An isoleucine sits on a loop of ferredoxin, in a stretch rich in cysteines, and offers its greasy side chain to anything that comes near. Ferredoxin was our target, and the binder was a nanobody, which we will follow through a ranked series of variants. Every structure and outcome here was computed, and nothing said about binding was measured.

The target had this sequence: MLVVTLQRDKCIGCNYCAELCPELFRMSKKDGKTVLLKSRDRKGFHTINTNEIHTYEAEQAKKACPVNIISVKTV

The nanobody started as this: EVQLVESGGGLVQPGRSLTLSCAASGFTVSDYVVGWYRQAPGKQRELVAVIYRESTVQADSVKGRFTISRDNAKNSIYLQMNSLRPEDTALYYCAAFDRRELGYYWGQGTQVTVSS

Predicted starting complex, target first:
């Protein structure tokens, strides 16, 4: 099981995570910040439990994020 | 060939100001996420500030004191550092993210030393 977390309020709007991992991330047209698809927001931390098949792309999105707001954990 | 050349570092007293400059060549700074990172002795390299289009983000430790800016005509970015503290002492790097290679280009760094 892959757990991905996003602290969306610090997103700079570069689109890199959505390009690298389009299955999990998409840019909002409303504020230009990334959205972690199907995630649950708890106090500004958006979290999803998803399939481990997304691990490589999610780690690439984490690595490419210039503001380091993406966490990826296998459980 | 991509190049990032930092300048403006030096030795300054606490409370003073410095402006760092980064001249870029081989790419257009307005098309990329560009910014400043720093590495103090014995510590990991950390984000200081980044700029992309109309948005900037600063590290919490420098908010209110450091301002990043971009001059598209000179293909350059700047870091205005005010109210400098000894803990700001570090090697400061200009950086740009290359989407095609999924990695960062780094400058050679410019040293900032804040000491009495």
């Amino acid at each position: 099981m892959l757990v991905v977390t996003l602290q969306r309020d610090k997103c700079i709007g570069c689109n890199y995570c959505a390009e690298l991992c389009p299955e999990l991330f998409r840019m909002s047209k409303k504020d230009g910040k990334t959205v972690l698809l199907k995630s649950r927001d708890r106090k500004g931390f958006h979290t999803i439990n998803t399939n481990e098949i997304h691990t490589y792309e999610a780690e690439q999105a984490k690595k490419a994020c210039p503001v380091n707001i993406i966490s990826v954990k296998t459980v | 060939e991509v190049q990032l050349v930092e300048s403006g570092g030096g030795l300054v007293q606490p409370g003073r100001s410095l402006t760092l400059s980064c001249a870029a060549s081989g790419f257009t700074v307005s098309d990329y996420v560009v910014g400043w990172y720093r590495q103090a002795p014995g510590k990991q390299r950390e984000l200081v500030a980044v700029i992309y289009r109309e948005s900037t983000v600063q590290a919490d430790s420098v908010k209110g004191r450091f301002t990043i800016s971009r001059d598209n005509a000179k293909n350059s970015i700047y870091l205005q550092m005010n109210s400098l503290r000894p803990e700001d002492t570090a090697l400061y790097y200009c950086a740009a993210f290359d989407r095609r290679e999924l990695g960062y280009y780094w400058g050679q760094g410019t040293q900032v030393t804040v000491s009495s």

Residues are numbered sequentially along each chain, not by an antibody scheme. That isoleucine is the target's Ile12, and at the start the binder's CDR2 residues Val50, Tyr52 and Val57 gathered around it. Val33 of CDR1 lay against the target's Tyr16 and Pro66. From CDR3, Phe97, Arg99 and Leu102 reached a helical patch of the target formed by Tyr16, Glu19, Leu20 and Ala64. In the framework, Tyr37 hydrogen-bonded to the backbone of target Pro66, Leu47 touched target Val67, and Asp60 made a salt bridge with target Lys10.

The first design carried S55T, in CDR2, and the calculation was indifferent to it. The serine had only grazed the target's Ile12, whereas threonine rested against it. Meanwhile, the salt bridge from binder Asp60 to target Lys10 disappeared, perhaps offsetting any gain. The starting sequence remained the working design.

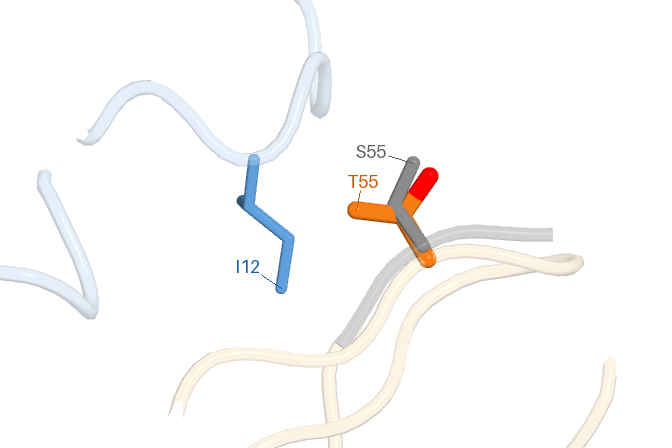
The S55T edit beside target Ile12, with the old side chain in gray, the new one in orange and the target in blue. Only one of the repeated predictions is pictured each time, with dashes for its possible hydrogen bonds; the text counts only contacts that most of the models share.

S55L, at the same position, was favored by the calculation. Leucine settled against the target's Ile12 and reached its Lys33, so a longer hydrocarbon side chain probably covered surface that serine could not. The binder's Val33 also picked up target Ile12, and its Val57 picked up target Lys10. This became the working design.

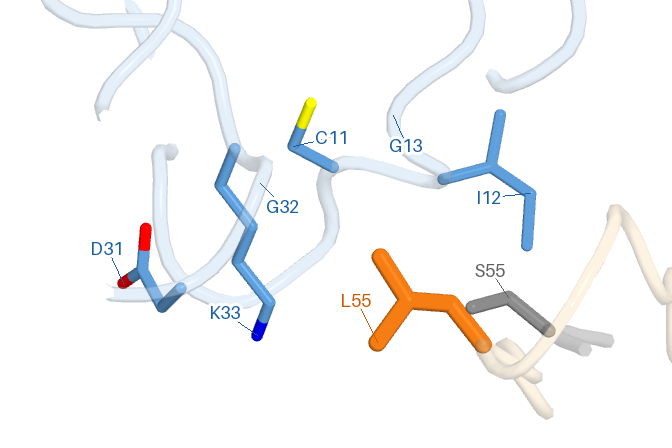
S55L among target residues Cys11, Ile12, Gly13, Asp31, Gly32 and Lys33.

In CDR3, F97L was strongly disfavored. The phenylalanine had lain across the target's Tyr16, Ala64 and Pro66, and with leucine the nanobody could not be placed reliably. We can infer that being hydrophobic was not enough here, and that a broad, flat ring mattered. The binder kept Phe97.

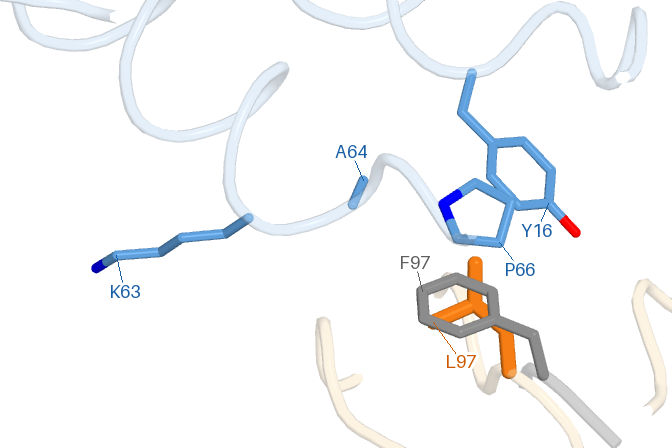
F97L with target Tyr16, Lys63, Ala64 and Pro66.

The next design made the CDR3 edit R99N, which the calculation disfavored by a wide margin. Arginine had leaned on the target's Tyr16 and formed a salt bridge with its Glu19. Asparagine, short and neutral, kept the ring contact but not the bridge, and binder Leu47 came away from target Val67. The edit was dropped.

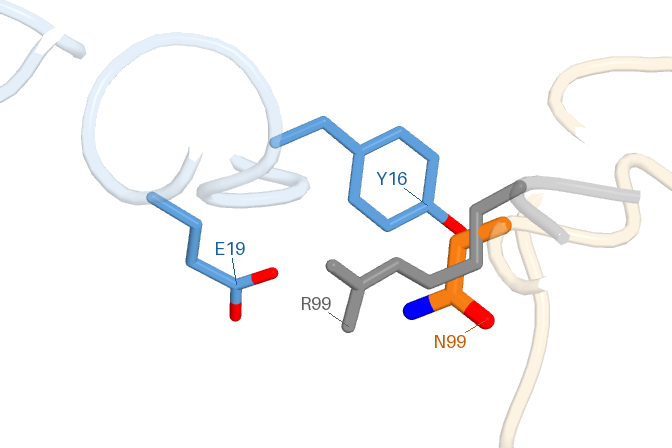
R99N next to the target's Tyr16 and Glu19.

Y104M, farther along CDR3, was disfavored. In the working design, this tyrosine rested on the target's Pro66 and hydrogen-bonded to its backbone. Methionine has neither a ring nor a hydroxyl, and it found no lasting contact with the target, so the tyrosine stayed.

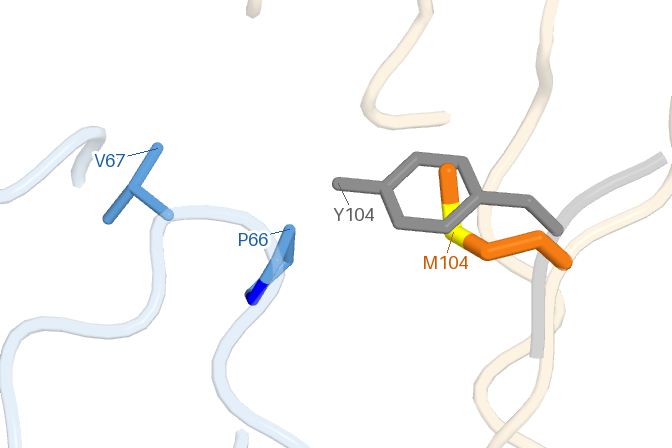
Y104M near target Pro66 and Val67.

Back in CDR2 came V57N, and the calculation disfavored it. Valine had touched the target's Lys10, Ile12 and Val67. Asparagine added a hydrogen bond to the backbone of that lysine but let go of the isoleucine. The polar bond apparently did not repay the lost hydrophobic contact, and valine was retained.

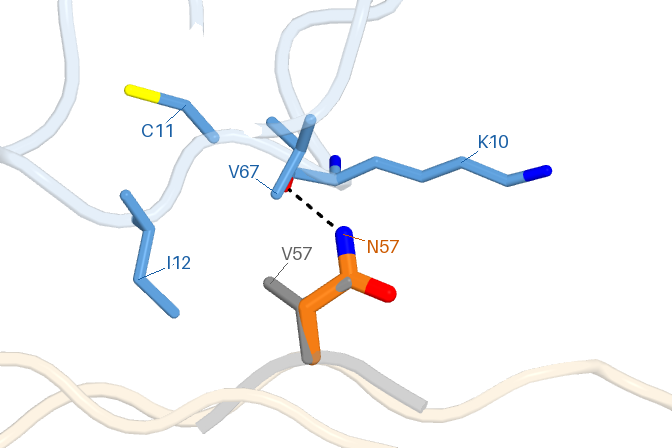
V57N with the target's Lys10, Cys11, Ile12 and Val67.

The design with Y104A, in CDR3, was heavily disfavored and set aside. Alanine gave up both the packing and the hydrogen bond at target Pro66, and the changes spread. Binder Leu55 left target Lys33, while binder Phe97 stopped packing against target Tyr16 and Ala64, though it gained a backbone hydrogen bond with that tyrosine. This wider disturbance may be why alanine cost more than methionine.

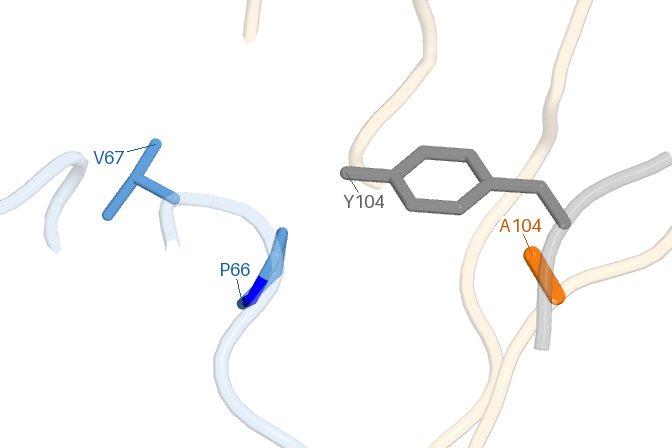
Y104A alongside target Pro66 and Val67.

V50W, in CDR2, proved strongly disfavored. Valine had sat against the target's Ile12, and with tryptophan no trustworthy arrangement of the complex emerged. Most likely there was no room for so large a ring. The working design was unchanged.

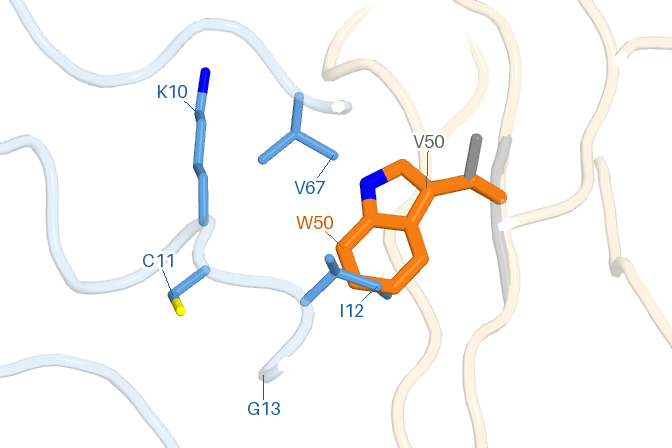
V50W laid onto the earlier design's pose, with target Lys10, Cys11, Ile12, Gly13 and Val67.

Another CDR2 edit, Y52G, was disfavored by the calculation. The tyrosine had covered Ile12, Gly13 and Cys14 of the target loop, whereas glycine scarcely reached the isoleucine. Binder Val50 shifted from target Ile12 to Val67, and the framework's Leu47 and Asp60 lost their partners. A target glycine leaves its backbone open for a ring to lie on, which may explain the tyrosine's value. It stayed.

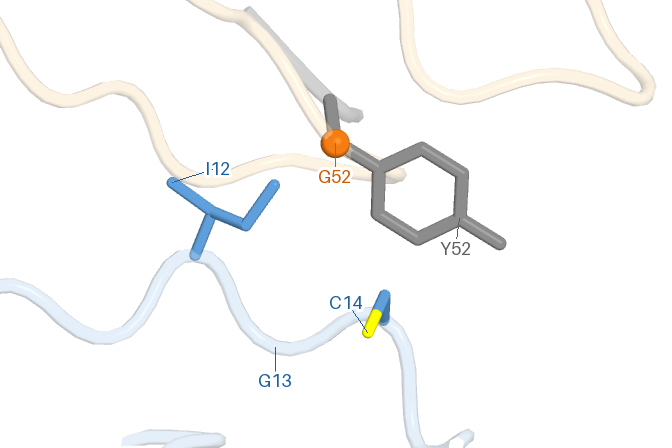
Y52G at the target's Ile12, Gly13 and Cys14.

With R99K, in CDR3, the design was sharply disfavored. Like arginine, lysine touched the target's Tyr16 and bridged to its Glu19, and the only loss was the packing of binder Tyr104 on target Pro66. The contacts do not explain so large a drop, but positive charge alone seemed insufficient. Arginine remained.

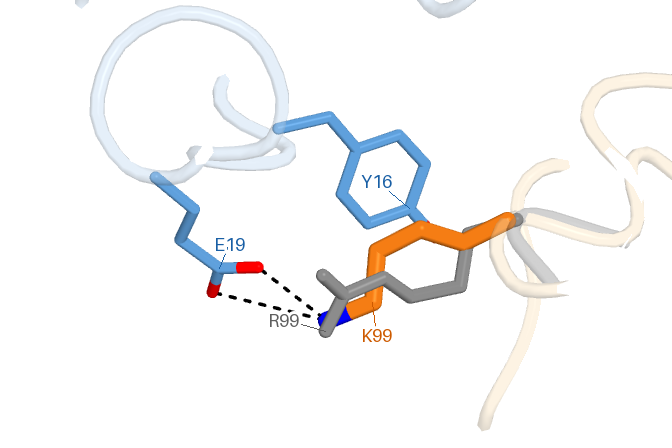
R99K with target Tyr16 and Glu19.

L102F, also in CDR3, came out favored. In the working design, leucine had touched only Ala64 of the target. Phenylalanine kept that contact and extended along the target helix to Gln60 and Lys63, plausibly because a ring can lie on the hydrocarbon stems of these polar side chains. The working design now held S55L and L102F.

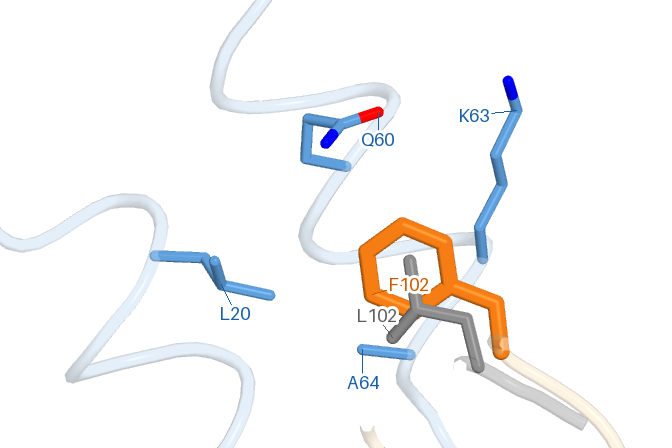
L102F among target Leu20, Gln60, Lys63 and Ala64.

The CDR2 edit Y52F was neither favored nor disfavored. Phenylalanine covered the target's Ile12, Gly13 and Cys14 just as tyrosine had, suggesting that the ring did the work and the hydroxyl added little. The working design kept its tyrosine.

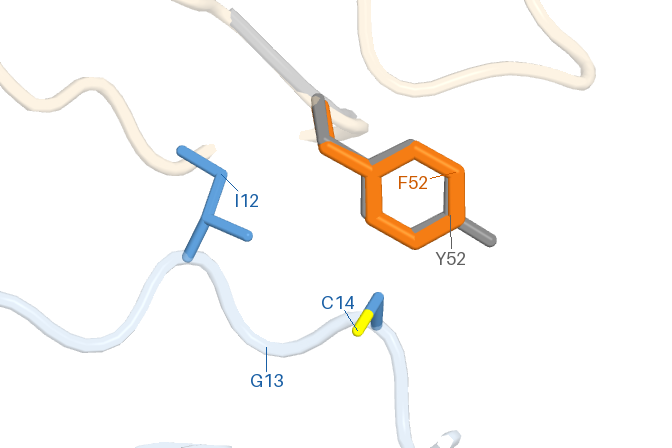
Y52F beside target Ile12, Gly13 and Cys14.

In CDR1, V33I was disfavored by a large margin. Valine had been tucked against the target's Ile12 and Pro66, and isoleucine left the calculation without a dependable placement. The two side chains differ by just one methylene group, so the space between those target loops was probably tight. The edit was not kept.

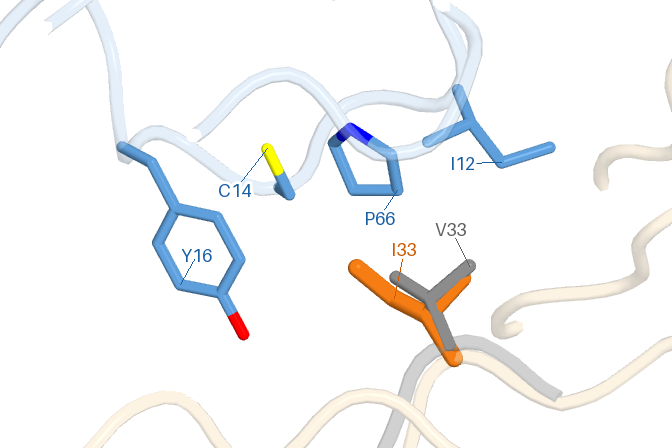
V33I with the target's Ile12, Cys14, Tyr16 and Pro66.

Then came F97W, in CDR3, and the calculation favored it. Phenylalanine by now touched the target's Tyr16, Ala64, Cys65 and Pro66. Tryptophan preserved all of this and added a hydrogen bond to the backbone of that alanine. Its ring system has an NH that phenylalanine lacks, which is the likely advantage, even though binder Phe102 slipped off target Gln60. F97W joined S55L and L102F in the working design.

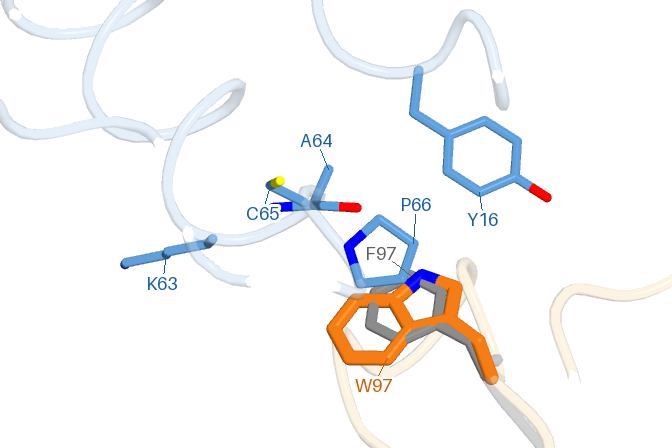
F97W among target Tyr16, Lys63, Ala64, Cys65 and Pro66.

Y52A, in CDR2, was strongly disfavored and went no further. Alanine still touched the target's Ile12 and Cys14 but no longer covered its Gly13, and the binder's Val57 and Asp60 both lost target Lys10. New contacts appeared, from binder Val33 to target Tyr16 and from binder Arg53 to target Cys14 and Asn15, but they apparently could not replace the ring.

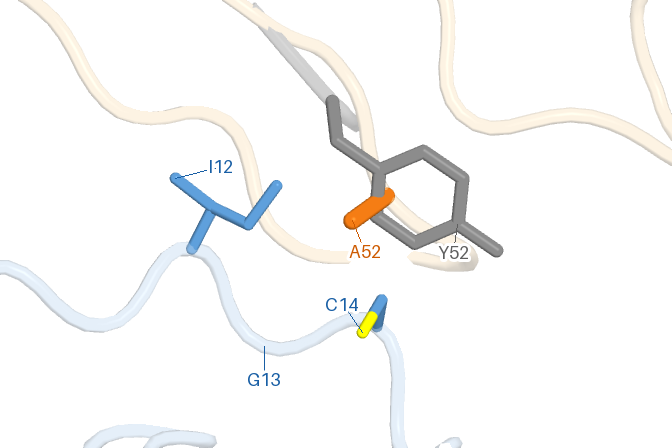
Y52A next to target Ile12, Gly13 and Cys14.

The CDR1 edit V33S gave a heavily disfavored design. Where valine had met the target's Ile12 and Pro66, serine yielded no reliable model of the complex. A small polar side chain presumably suited those hydrophobic neighbours poorly, and valine was kept.

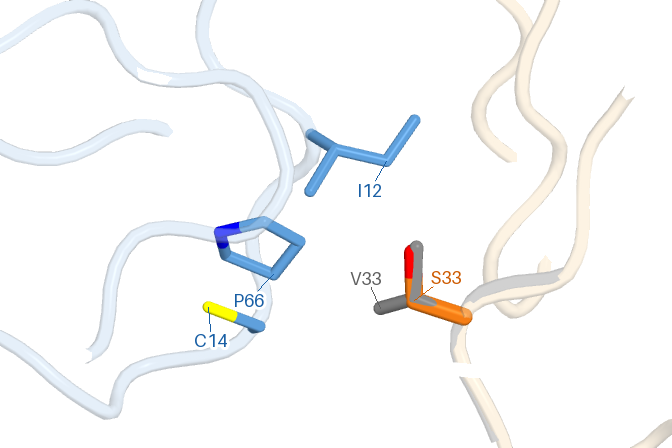
V33S laid onto the earlier design's pose, with target Ile12, Cys14 and Pro66.

V33Q, at the same position, was strongly disfavored too. The nanobody's placement was again uncertain, leaving nothing to compare with valine's contacts at target Ile12 and Pro66. Glutamine is both longer and more polar, and together with isoleucine and serine it suggested that size and hydrophobicity each mattered here. The working design stood.

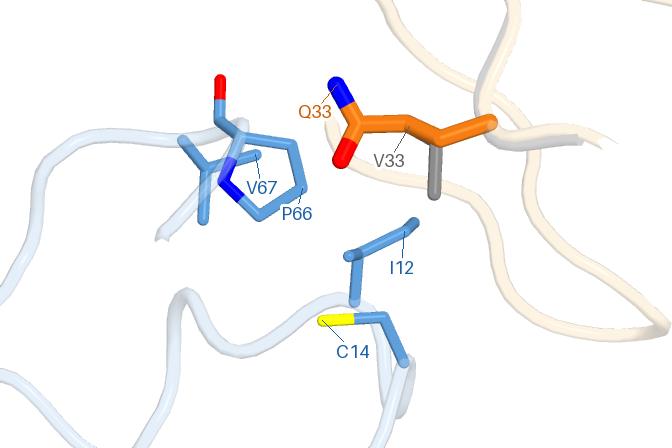
V33Q laid onto the earlier design's pose, with target Ile12, Cys14, Pro66 and Val67.

The best design overall therefore carried S55L, F97W and L102F. The calculation favored it by far over the start, and its interface was predicted with confidence.

Its sequence was this: EVQLVESGGGLVQPGRSLTLSCAASGFTVSDYVVGWYRQAPGKQRELVAVIYRELTVQADSVKGRFTISRDNAKNSIYLQMNSLRPEDTALYYCAAWDRREFGYYWGQGTQVTVSS

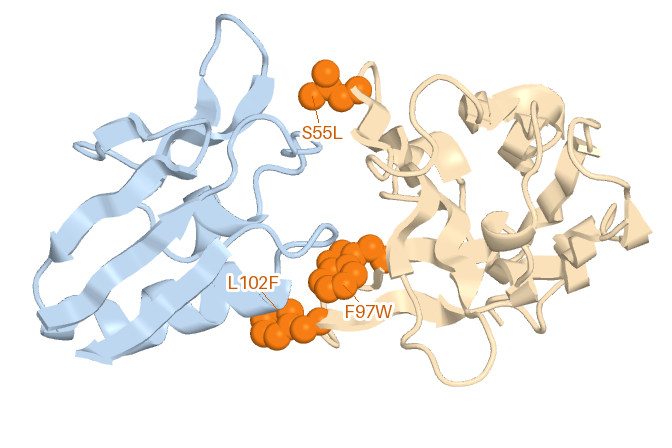
The whole final complex, with the target in pale blue, the binder in pale orange and the side chains that differ from the start as orange spheres.

So what did this target want from a binder? Around its Ile12, the predictions favored a fitted hydrophobic collar: compact valines at binder positions 33, 50 and 57, a leucine at 55 long enough to reach target Lys33, and an aromatic ring at 52, either tyrosine or phenylalanine, over the target loop.

Across the rest of the site, they favored large CDR3 side chains. These were tryptophan at 97, spanning target Tyr16 and Pro66 and bonding to the backbone of target Ala64, phenylalanine at 102 along the neighbouring helix, and tyrosine at 104 on target Pro66. Opposite target Glu19, they favored arginine at 99, and lysine was no substitute.

The predictions disfavored extra bulk at binder positions 33 and 50, polar side chains at 33 and 57, and the removal of the rings at 52, 97 and 104. An added hydrogen bond was favored where the side chain kept its packing, as at 97, and disfavored where it came at the price of a hydrophobic contact, as at 57.